Editing a minibinder against a group II intron maturase-specific domain

The target is a group II intron maturase-specific domain-containing protein from Novosphingobium decolorationis.

Target sequence: MSIANKSLTRLKERLRAITRRNRGISLAAMIAQTNAFTTGWVTYYRHARAQTVLREIDSWLRRKLRCVRLKQCKRTMTIATFLRENGVPEWQAWIFALSGKGWWRLSGSPQAAHGMPNAWFDQAGLSSLALQHAALNRTGNRRDTQYVRPVV

Starting binder: DELFKKMFKVVKKMQEGVSEKEAIKMVKDFFKKNNYDYDKKDFKIAAKKILKGALEQLKEEEKKQ

Modelled complex:
Amino acid sequence: MSIANKSLTRLKERLRAITRRNRGISLAAMIAQTNAFTTGWVTYYRHARAQTVLREIDSWLRRKLRCVRLKQCKRTMTIATFLRENGVPEWQAWIFALSGKGWWRLSGSPQAAHGMPNAWFDQAGLSSLALQHAALNRTGNRRDTQYVRPVV
Amino acid sequence: DELFKKMFKVVKKMQEGVSEKEAIKMVKDFFKKNNYDYDKKDFKIAAKKILKGALEQLKEEEKKQ
């Protein structure tokens, strides 16, 4: 059973609201709010066939958060310094930072992906929808367990 | 990318005798033409770093022949 397009549209609308650039909250707080919402959403849809679409939403969500992080830098020098410190070759970081593109277009650039890879988001504590869904399906396969499991 | 290609073009002119000062002006003119943000305070430092990096990349690509 797949997830209805209307439900996926509502998911993305909610995530857009959480990740708005004009909220005045830290990226860490935004990630915490995102995780709280996605945990509940994935639990509700745990039995649906969703791995491909959830991986696509994970990628889109990371780009939204890259957009937020770049906007928080604001200035050319700060952007170039941030990307250089994150492993982007310095001359590419300066070209990127000077480019004058809008924040969404910048967030999709190879330099942004290089400076904020999946591992960077893992360290920041962002939960994957696809991985959460996969984990819940492994747990759901234990129907014959009679003992209470430890809560961690 | 067209931006990286333009930087290599400027660097090739430097190899042909164009001064660093003139090359920085060429980068500035290119950024103006394409509506890039070029804060004057950071631009000269950035342009030097861009030109140096482009030159190193061009030399590496020529070595692969």
């Amino acid at each position: 059973m797949s997830i209805a397009n209307k439900s996926l549209t509502r998911l993305k609308e909610r995530l857009r609201a959480i990740t708005r650039r004009n909220r005045g909250i830290s990226l860490a707080a935004m990630i915490a709010q995102t995780n709280a919402f996605t945990t509940g959403w994935v639990t509700y849809y745990r039995h649906a066939r969703a791995q491909t679409v959830l991986r696509e939403i994970d990628s889109w969500l990371r780009r939204k958060l890259r957009c937020v992080r770049l906007k928080q830098c604001k200035r050319t020098m700060t952007i170039a310094t941030f990307l250089r410190e994150n492993g982007v070759p310095e001359w590419q970081a300066w070209i990127f930072a000077l480019s004058g593109k809008g924040w969404w277009r910048l967030s999709g650039s190879p330099q942004a992906a290089h400076g904020m890879p999946n591992a960077w988001f893992d360290q920041a504590g962002l939960s994957s929808l696809a991985l959460q869904h996969a984990a819940l399906n492994r747990t759901g396969n234990r129907r014959d367990t009679q003992y209470v499991r430890p809560v961690v | 990318d067209e931006l990286f290609k333009k930087m290599f073009k400027v660097v090739k002119k430097m190899q042909e005798g164009v001064s660093e000062k003139e090359a920085i002006k060429m980068v500035k003119d290119f950024f103006k033409k394409n509506n890039y943000d070029y804060d004057k305070k950071d631009f000269k430092i950035a342009a030097k770093k861009i030109l140096k990096g482009a030159l190193e990349q061009l030399k590496e690509e020529e070595k692969k022949q």

All structures and binding effects described here are computed, and none has been tested experimentally.

The first candidate changes the binder's Asp37 to Glu, Lys49 to Arg and Gly53 to Ala. Asp37, in a loop, grazes the target's Gly100. In helix 3, Lys49 forms a salt bridge with the target's Glu90 and lies against Trp94, while Gly53 brushes Trp91. The result is a large predicted loss, with no reliable placement of the binder. Every edit adds bulk, so crowding is possible.

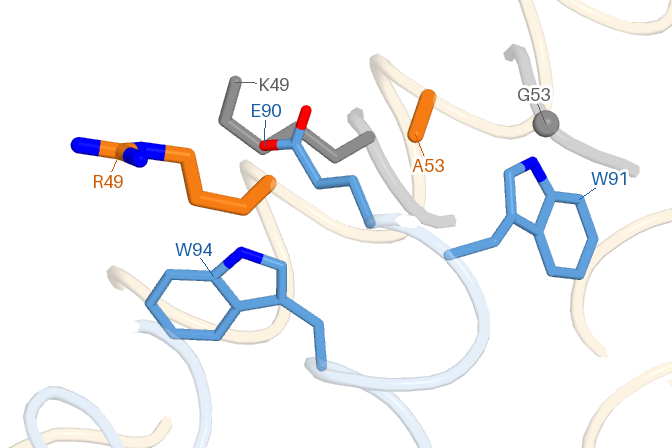
Lys49 to Arg and Gly53 to Ala near Glu90, Trp91 and Trp94, with old side chains gray, new ones orange and target residues blue. Only one of the repeated predictions is pictured each time, with dashes for its possible hydrogen bonds; only those that persist from model to model count as bonds in the text.

Next come Phe31 to Tyr, in helix 2 against the target's Leu98, and Lys49 to Leu, at the salt bridge. The modelled interaction gets stronger, and this becomes the running best. Tyr31 keeps the Leu98 contact, while Leu49 touches Glu90 and Trp94 without pairing charges. Either edit could be responsible.

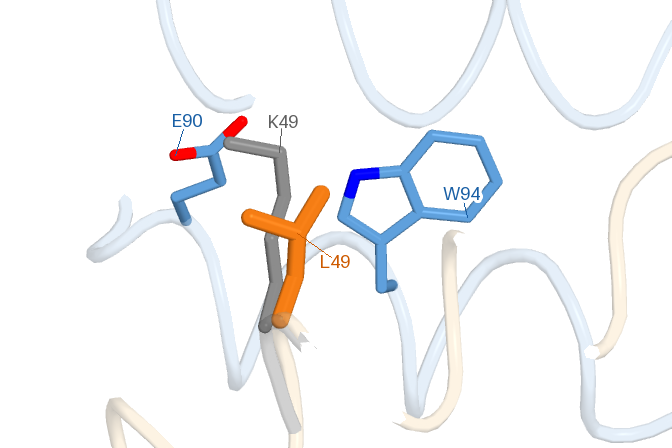
Lys49 to Leu beside the target's Glu90 and Trp94.

Tyr31 to Ile is combined with the loop edits Asp37 to Pro and Tyr38 to Trp. Tyr31 rests on the target's Leu98, Tyr38 grazes it, and Asp37 meets Gly100. This candidate underperforms badly in silico and has no dependable binding geometry. Proline's rigidity or the altered shapes around Leu98 may spoil the fit.

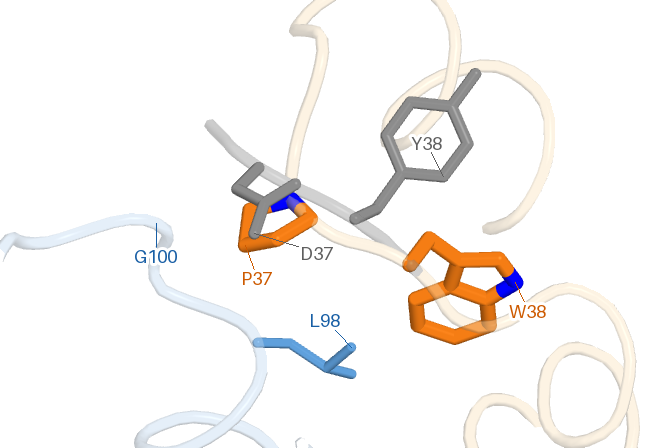
Asp37 to Pro and Tyr38 to Trp near the target's Leu98 and Gly100.

Lys32 to Glu changes a helix 2 residue with no lasting target contact, while Leu49 to Lys reverses the earlier edit beside the target's Glu90 and Trp94. A predicted gain makes this the running best. The salt bridge returns, Tyr38 settles against the target's Leu98, and Asp39 and Asp42 reach its Thr76, though Asp42 leaves Trp94. Glu32 stays off the interface, so any contribution from it is probably indirect.

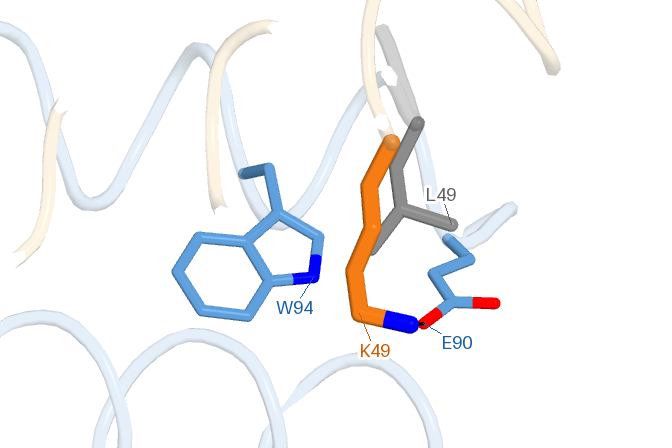
Leu49 to Lys beside the target's Glu90 and Trp94.

Asp37 to Gln, on its own, alters the loop residue that skims the target's Gly100. The modelled interaction gets weaker. Gln37 lightly touches Leu98, Ser99 and Gly100, and the binder's Tyr31 gains a hydrogen bond to the Leu98 backbone. These contacts do not explain the loss; perhaps the short, charged aspartate better supports the loop.

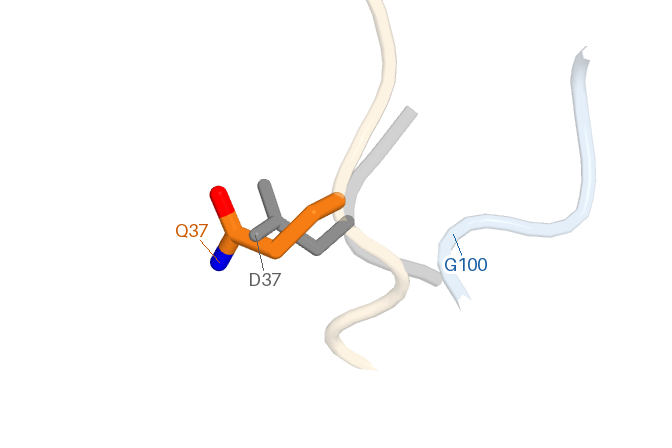
Asp37 to Gln near the target's Gly100.

Another candidate pairs Asp37 to His, again by the target's Gly100, with Ile50 to Met, in helix 3 against its Trp94 and Ile95. The pair is predicted to be severely damaging, leaving the binder's position uncertain. Flexible methionine may fit this hydrophobic patch less well than branched isoleucine, though the loop edit could equally be at fault.

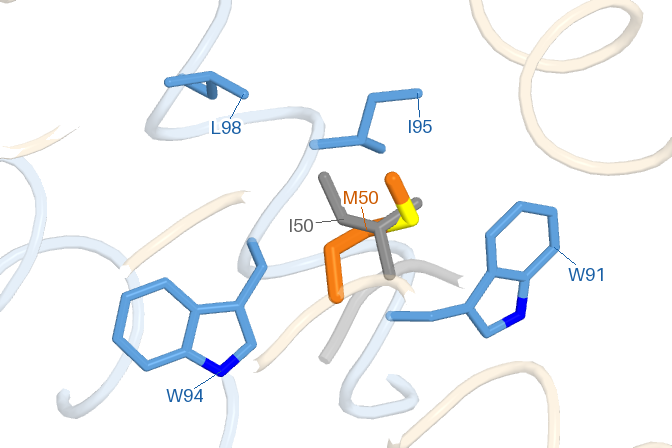
Ile50 to Met among the target's Trp91, Trp94, Ile95 and Leu98.

Tyr36 to Asn, Tyr38 to Met and Lys49 to Phe follow. Tyr36 brushes the target's Ser99, Tyr38 lies on Leu98, and Lys49 contacts Glu90 and Trp94. The predicted loss is large, and no convincing complex forms. Since an earlier candidate improved without the salt bridge, the missing loop aromatics or phenylalanine's bulk are likelier causes.

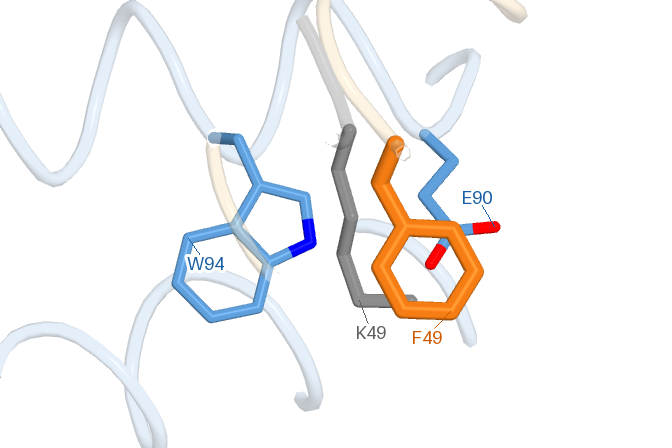
Lys49 to Phe beside the target's Glu90 and Trp94.

Asp39 to Gln changes a loop residue touching the target's Thr76, and Lys41 to Asp removes a helix 3 positive charge near its Arg75. The candidate underperforms in silico. Yet Gln39 touches Arg75 and hydrogen-bonds to Thr76 through side chain and backbone, while Asp41 makes no persistent contact. The contacts look favorable and leave the loss unexplained.

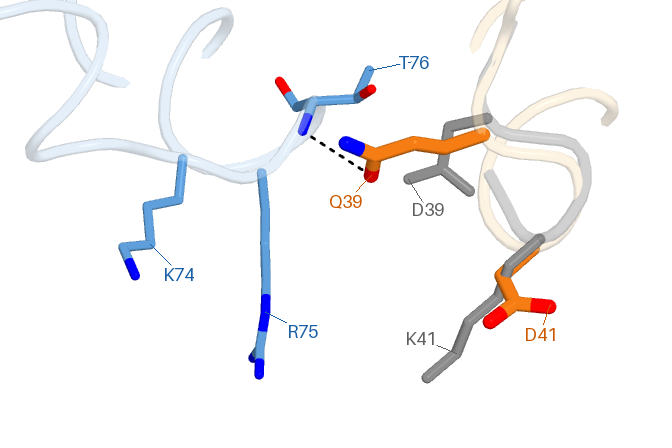
Asp39 to Gln and Lys41 to Asp near the target's Lys74, Arg75 and Thr76.

In helix 3, Ala46 to Met is tried with Gln57 to Met. Ala46 sits against the target's Trp94 and Leu98, and Gln57 against Trp91. The modelled interaction gets much weaker, with no trustworthy arrangement of the chains. Methionine may be too large for the space at 46, although that edit is not isolated.

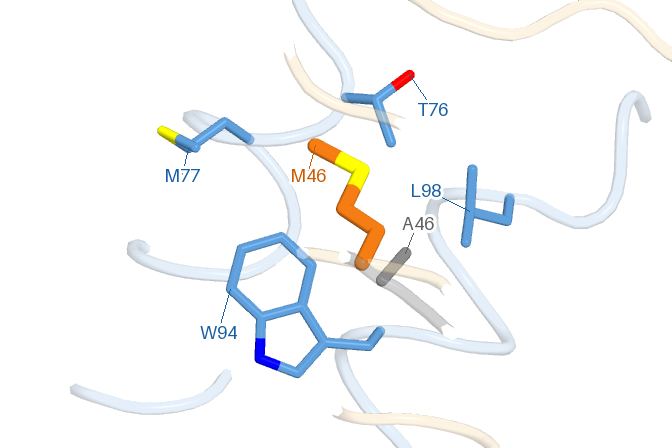
Ala46 to Met among the target's Thr76, Met77, Trp94 and Leu98.

The next edits are Tyr31 to His, Asp39 to Asn and Phe43 to Pro. Both aromatics lean on the target's Leu98, and Asp39 touches Thr76. Together they bring a large predicted loss, and the binder cannot be placed with confidence. Proline may disturb helix 3, and hydrophobic cover for Leu98 probably shrinks.

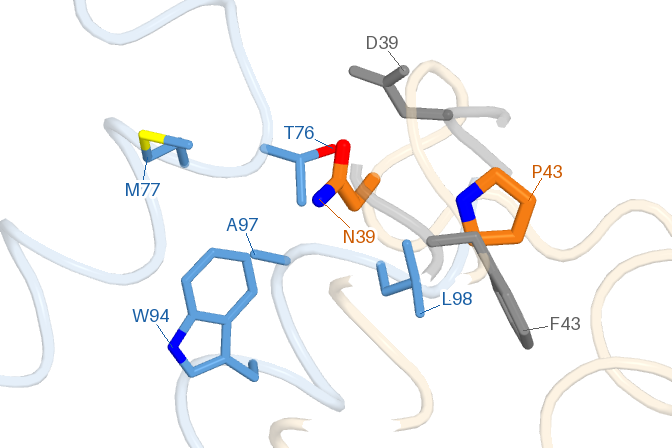
Asp39 to Asn and Phe43 to Pro, overlaid on the earlier design's pose, near the target's Thr76, Met77, Trp94, Ala97 and Leu98.

Ala46 to Gly removes the methyl group facing the target's Trp94 and Leu98. This single edit is predicted to be advantageous and joins the running best. Gly46 only grazes those residues, but the binder's Asp39 gains a hydrogen bond to Thr76 and Asp42 regains Trp94, while Tyr38 loses Leu98. Although glycine usually destabilizes helices, here it may let the helix seat more closely.

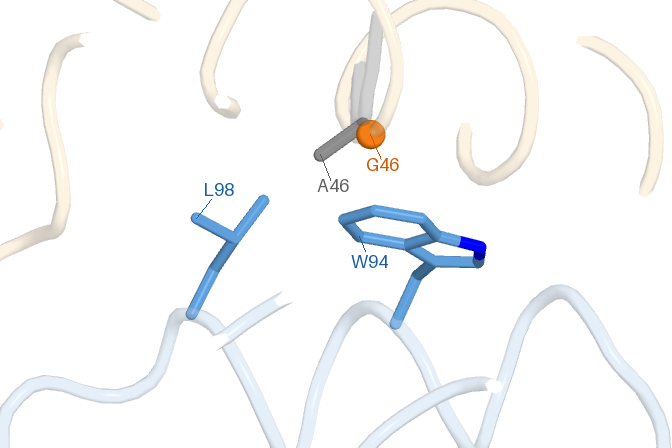
Ala46 to Gly beside the target's Trp94 and Leu98.

Leu3 to Tyr, Tyr36 to His and Asp42 to Ser come together. Leu3, in helix 1, touches the target's Ile95 and Ser99, and Tyr36 skims Ser99. Asp42, in helix 3, contacts Thr76, Met77 and Trp94 and hydrogen-bonds to the Met77 backbone. The edits are predicted to be tolerated, with no clear change, and the running best stands. Tyr3 keeps Ile95, His36 disengages, and Ser42 loses Met77. New hydrogen bonds from the binder's Tyr31 and Asn35 to the target's backbone may compensate.

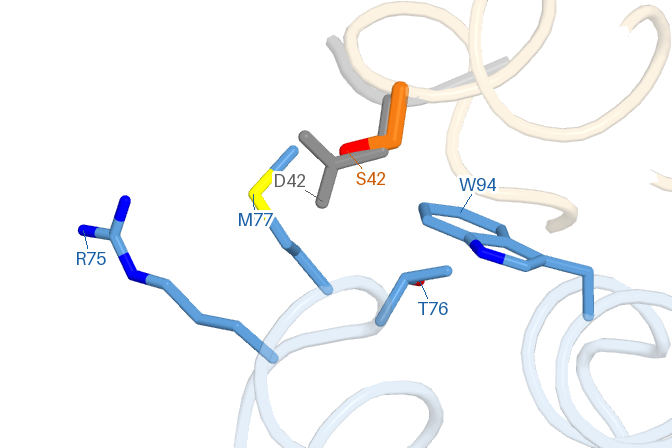
Asp42 to Ser near the target's Arg75, Thr76, Met77 and Trp94.

Phe8 to Met, Ile50 to Glu and Gly53 to Tyr are tested next. Phe8, in helix 1, rests on the target's Trp91, Gly53 brushes that ring, and Ile50 meets Trp94 and Ile95. This combination is predicted to be highly damaging and yields no credible docking. Burying a charge at 50 is probably costly, and tyrosine may not fit at 53.

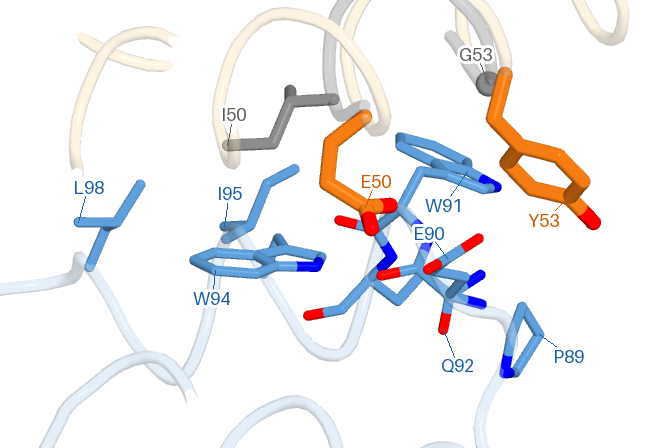
Ile50 to Glu and Gly53 to Tyr, overlaid on the earlier design's pose, near the target's Trp91, Trp94 and Ile95.

Phe8 to Met, at the target's Trp91, is now paired with Ile45 to Phe, in helix 3 against its Trp94. The outcome is a predicted loss. Phe45 adds contact with Met77, but Met8 no longer holds Trp91, and the binder's Leu3 and Phe4 lose Ile95 and Gln92 respectively. Helix 1 may need the ring at 8 as an anchor.

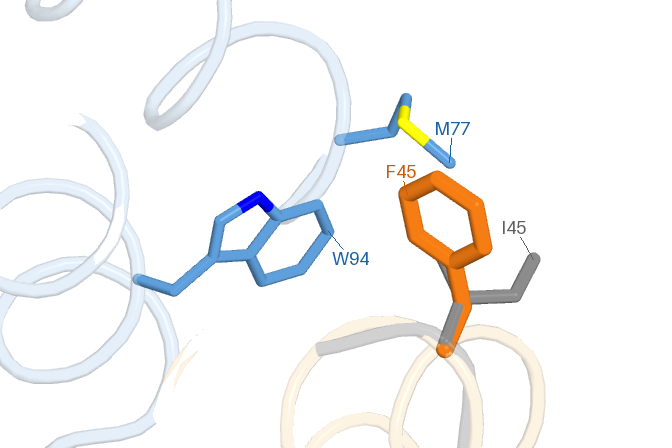
Ile45 to Phe beside the target's Met77 and Trp94.

Phe4 to Glu and Phe43 to Leu accompany Ile45 to Phe in another candidate. Phe4, in helix 1, touches the target's Trp91, Gln92 and Ile95, Phe43 meets Leu98, and Ile45 meets Trp94. The candidate outperforms the running best in silico and replaces it. Glu4 keeps Trp91 and Gln92 and hydrogen-bonds to Gln111, Leu43 retains Leu98, and Phe45 spans Met77 and Trp94. The binder's Met7 now covers Ile95, and Tyr31 bonds to that residue's backbone and touches Ser99. No edit can be credited alone, but the result points to Met8 as the previous candidate's likelier weakness.

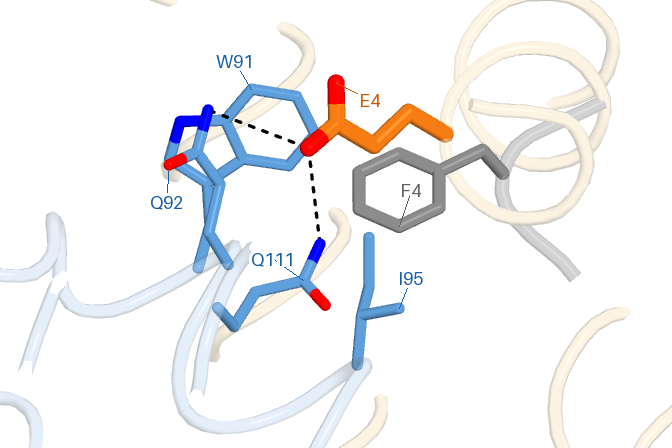
Phe4 to Glu among the target's Trp91, Gln92, Ile95 and Gln111.

Helix 3 then receives Leu43 to Ala, Gly53 to Ser and Gln57 to Phe. Leu43 lies on the target's Leu98, while Gly53 grazes Trp91 and Gln57 rests against it. The modelled interaction weakens sharply, and the binding geometry becomes unreliable. Alanine may leave a gap at Leu98, while the larger residues may crowd Trp91.

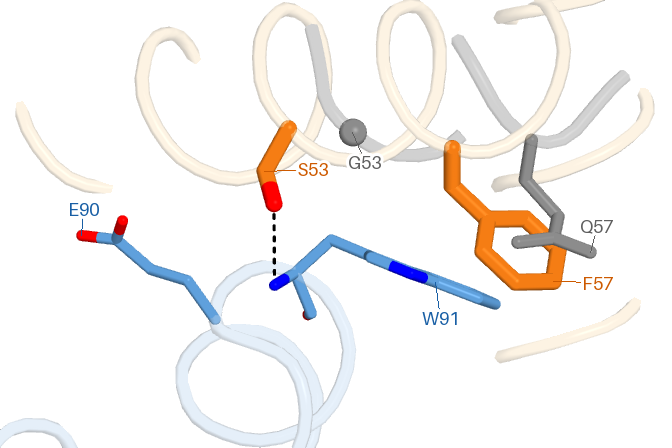
Gly53 to Ser and Gln57 to Phe near the target's Glu90 and Trp91.

Leu3 to Tyr, against the target's Ile95, is combined with Lys41 to Ala, near its Arg75. A large predicted loss follows. Tyr3 hydrogen-bonds to the Ile95 backbone and touches Ser99, Ala41 is out of contact, and the binder's Asp1 and Glu4 form salt bridges with Lys101. However, Glu4 leaves Trp91, and Tyr31 loses Ser99 and shifts its hydrogen bond from Ile95 to Leu98. This rearrangement may be costly, but Tyr3 was tolerated in an earlier combination, so losing Lys41 may also matter.

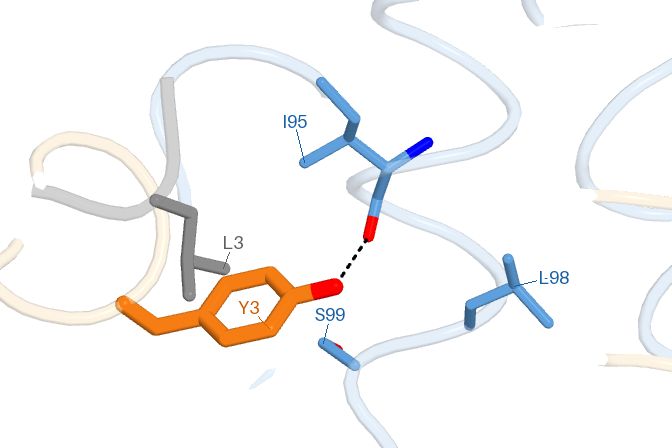
Leu3 to Tyr near the target's Ile95, Leu98 and Ser99.

The best design overall carries Phe4 to Glu, Phe31 to Tyr, Lys32 to Glu, Phe43 to Leu, Ile45 to Phe and Ala46 to Gly. It far outperforms the starting binder in silico, with a confidently modelled interface.

Final binder: DELEKKMFKVVKKMQEGVSEKEAIKMVKDFYEKNNYDYDKKDLKFGAKKILKGALEQLKEEEKKQ

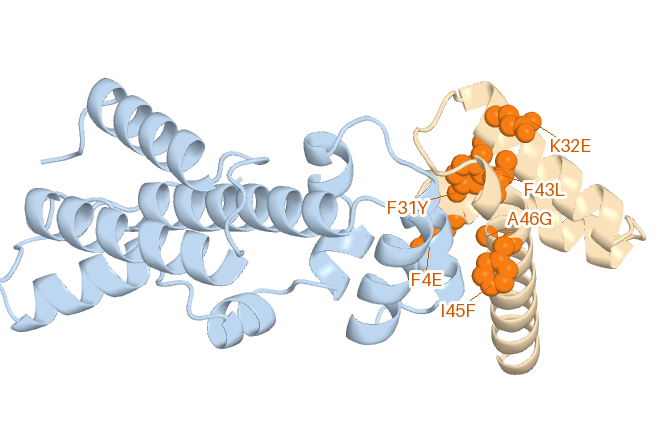
The final complex, with the target pale blue, the binder pale orange and side chains that differ from the start as orange spheres.

The predictions favor close hydrophobic coverage of the target's Trp91, Trp94, Ile95 and Leu98. The binder supplies it with aromatics at 8, 31, 38 and 45 and aliphatic side chains at 3, 7, 43, 50 and 54. Glycine is favored over alanine at 46. Around this core, the best model pairs the binder's Lys49 with the target's Glu90 and Asp39 with Arg75, and hydrogen-bonds Glu4 to Gln111, Tyr31 to the Ile95 backbone and Asp42 to the Met77 backbone.

The predictions disfavor replacing the binder's Asp37, Phe8, Lys41 or Ile50, enlarging 46 or 53, and putting proline into the loop or helix 3, though most of this evidence comes from combined edits. Extra hydrogen bonds or relief of a like-charge pairing do not by themselves ensure stronger predicted binding to this target.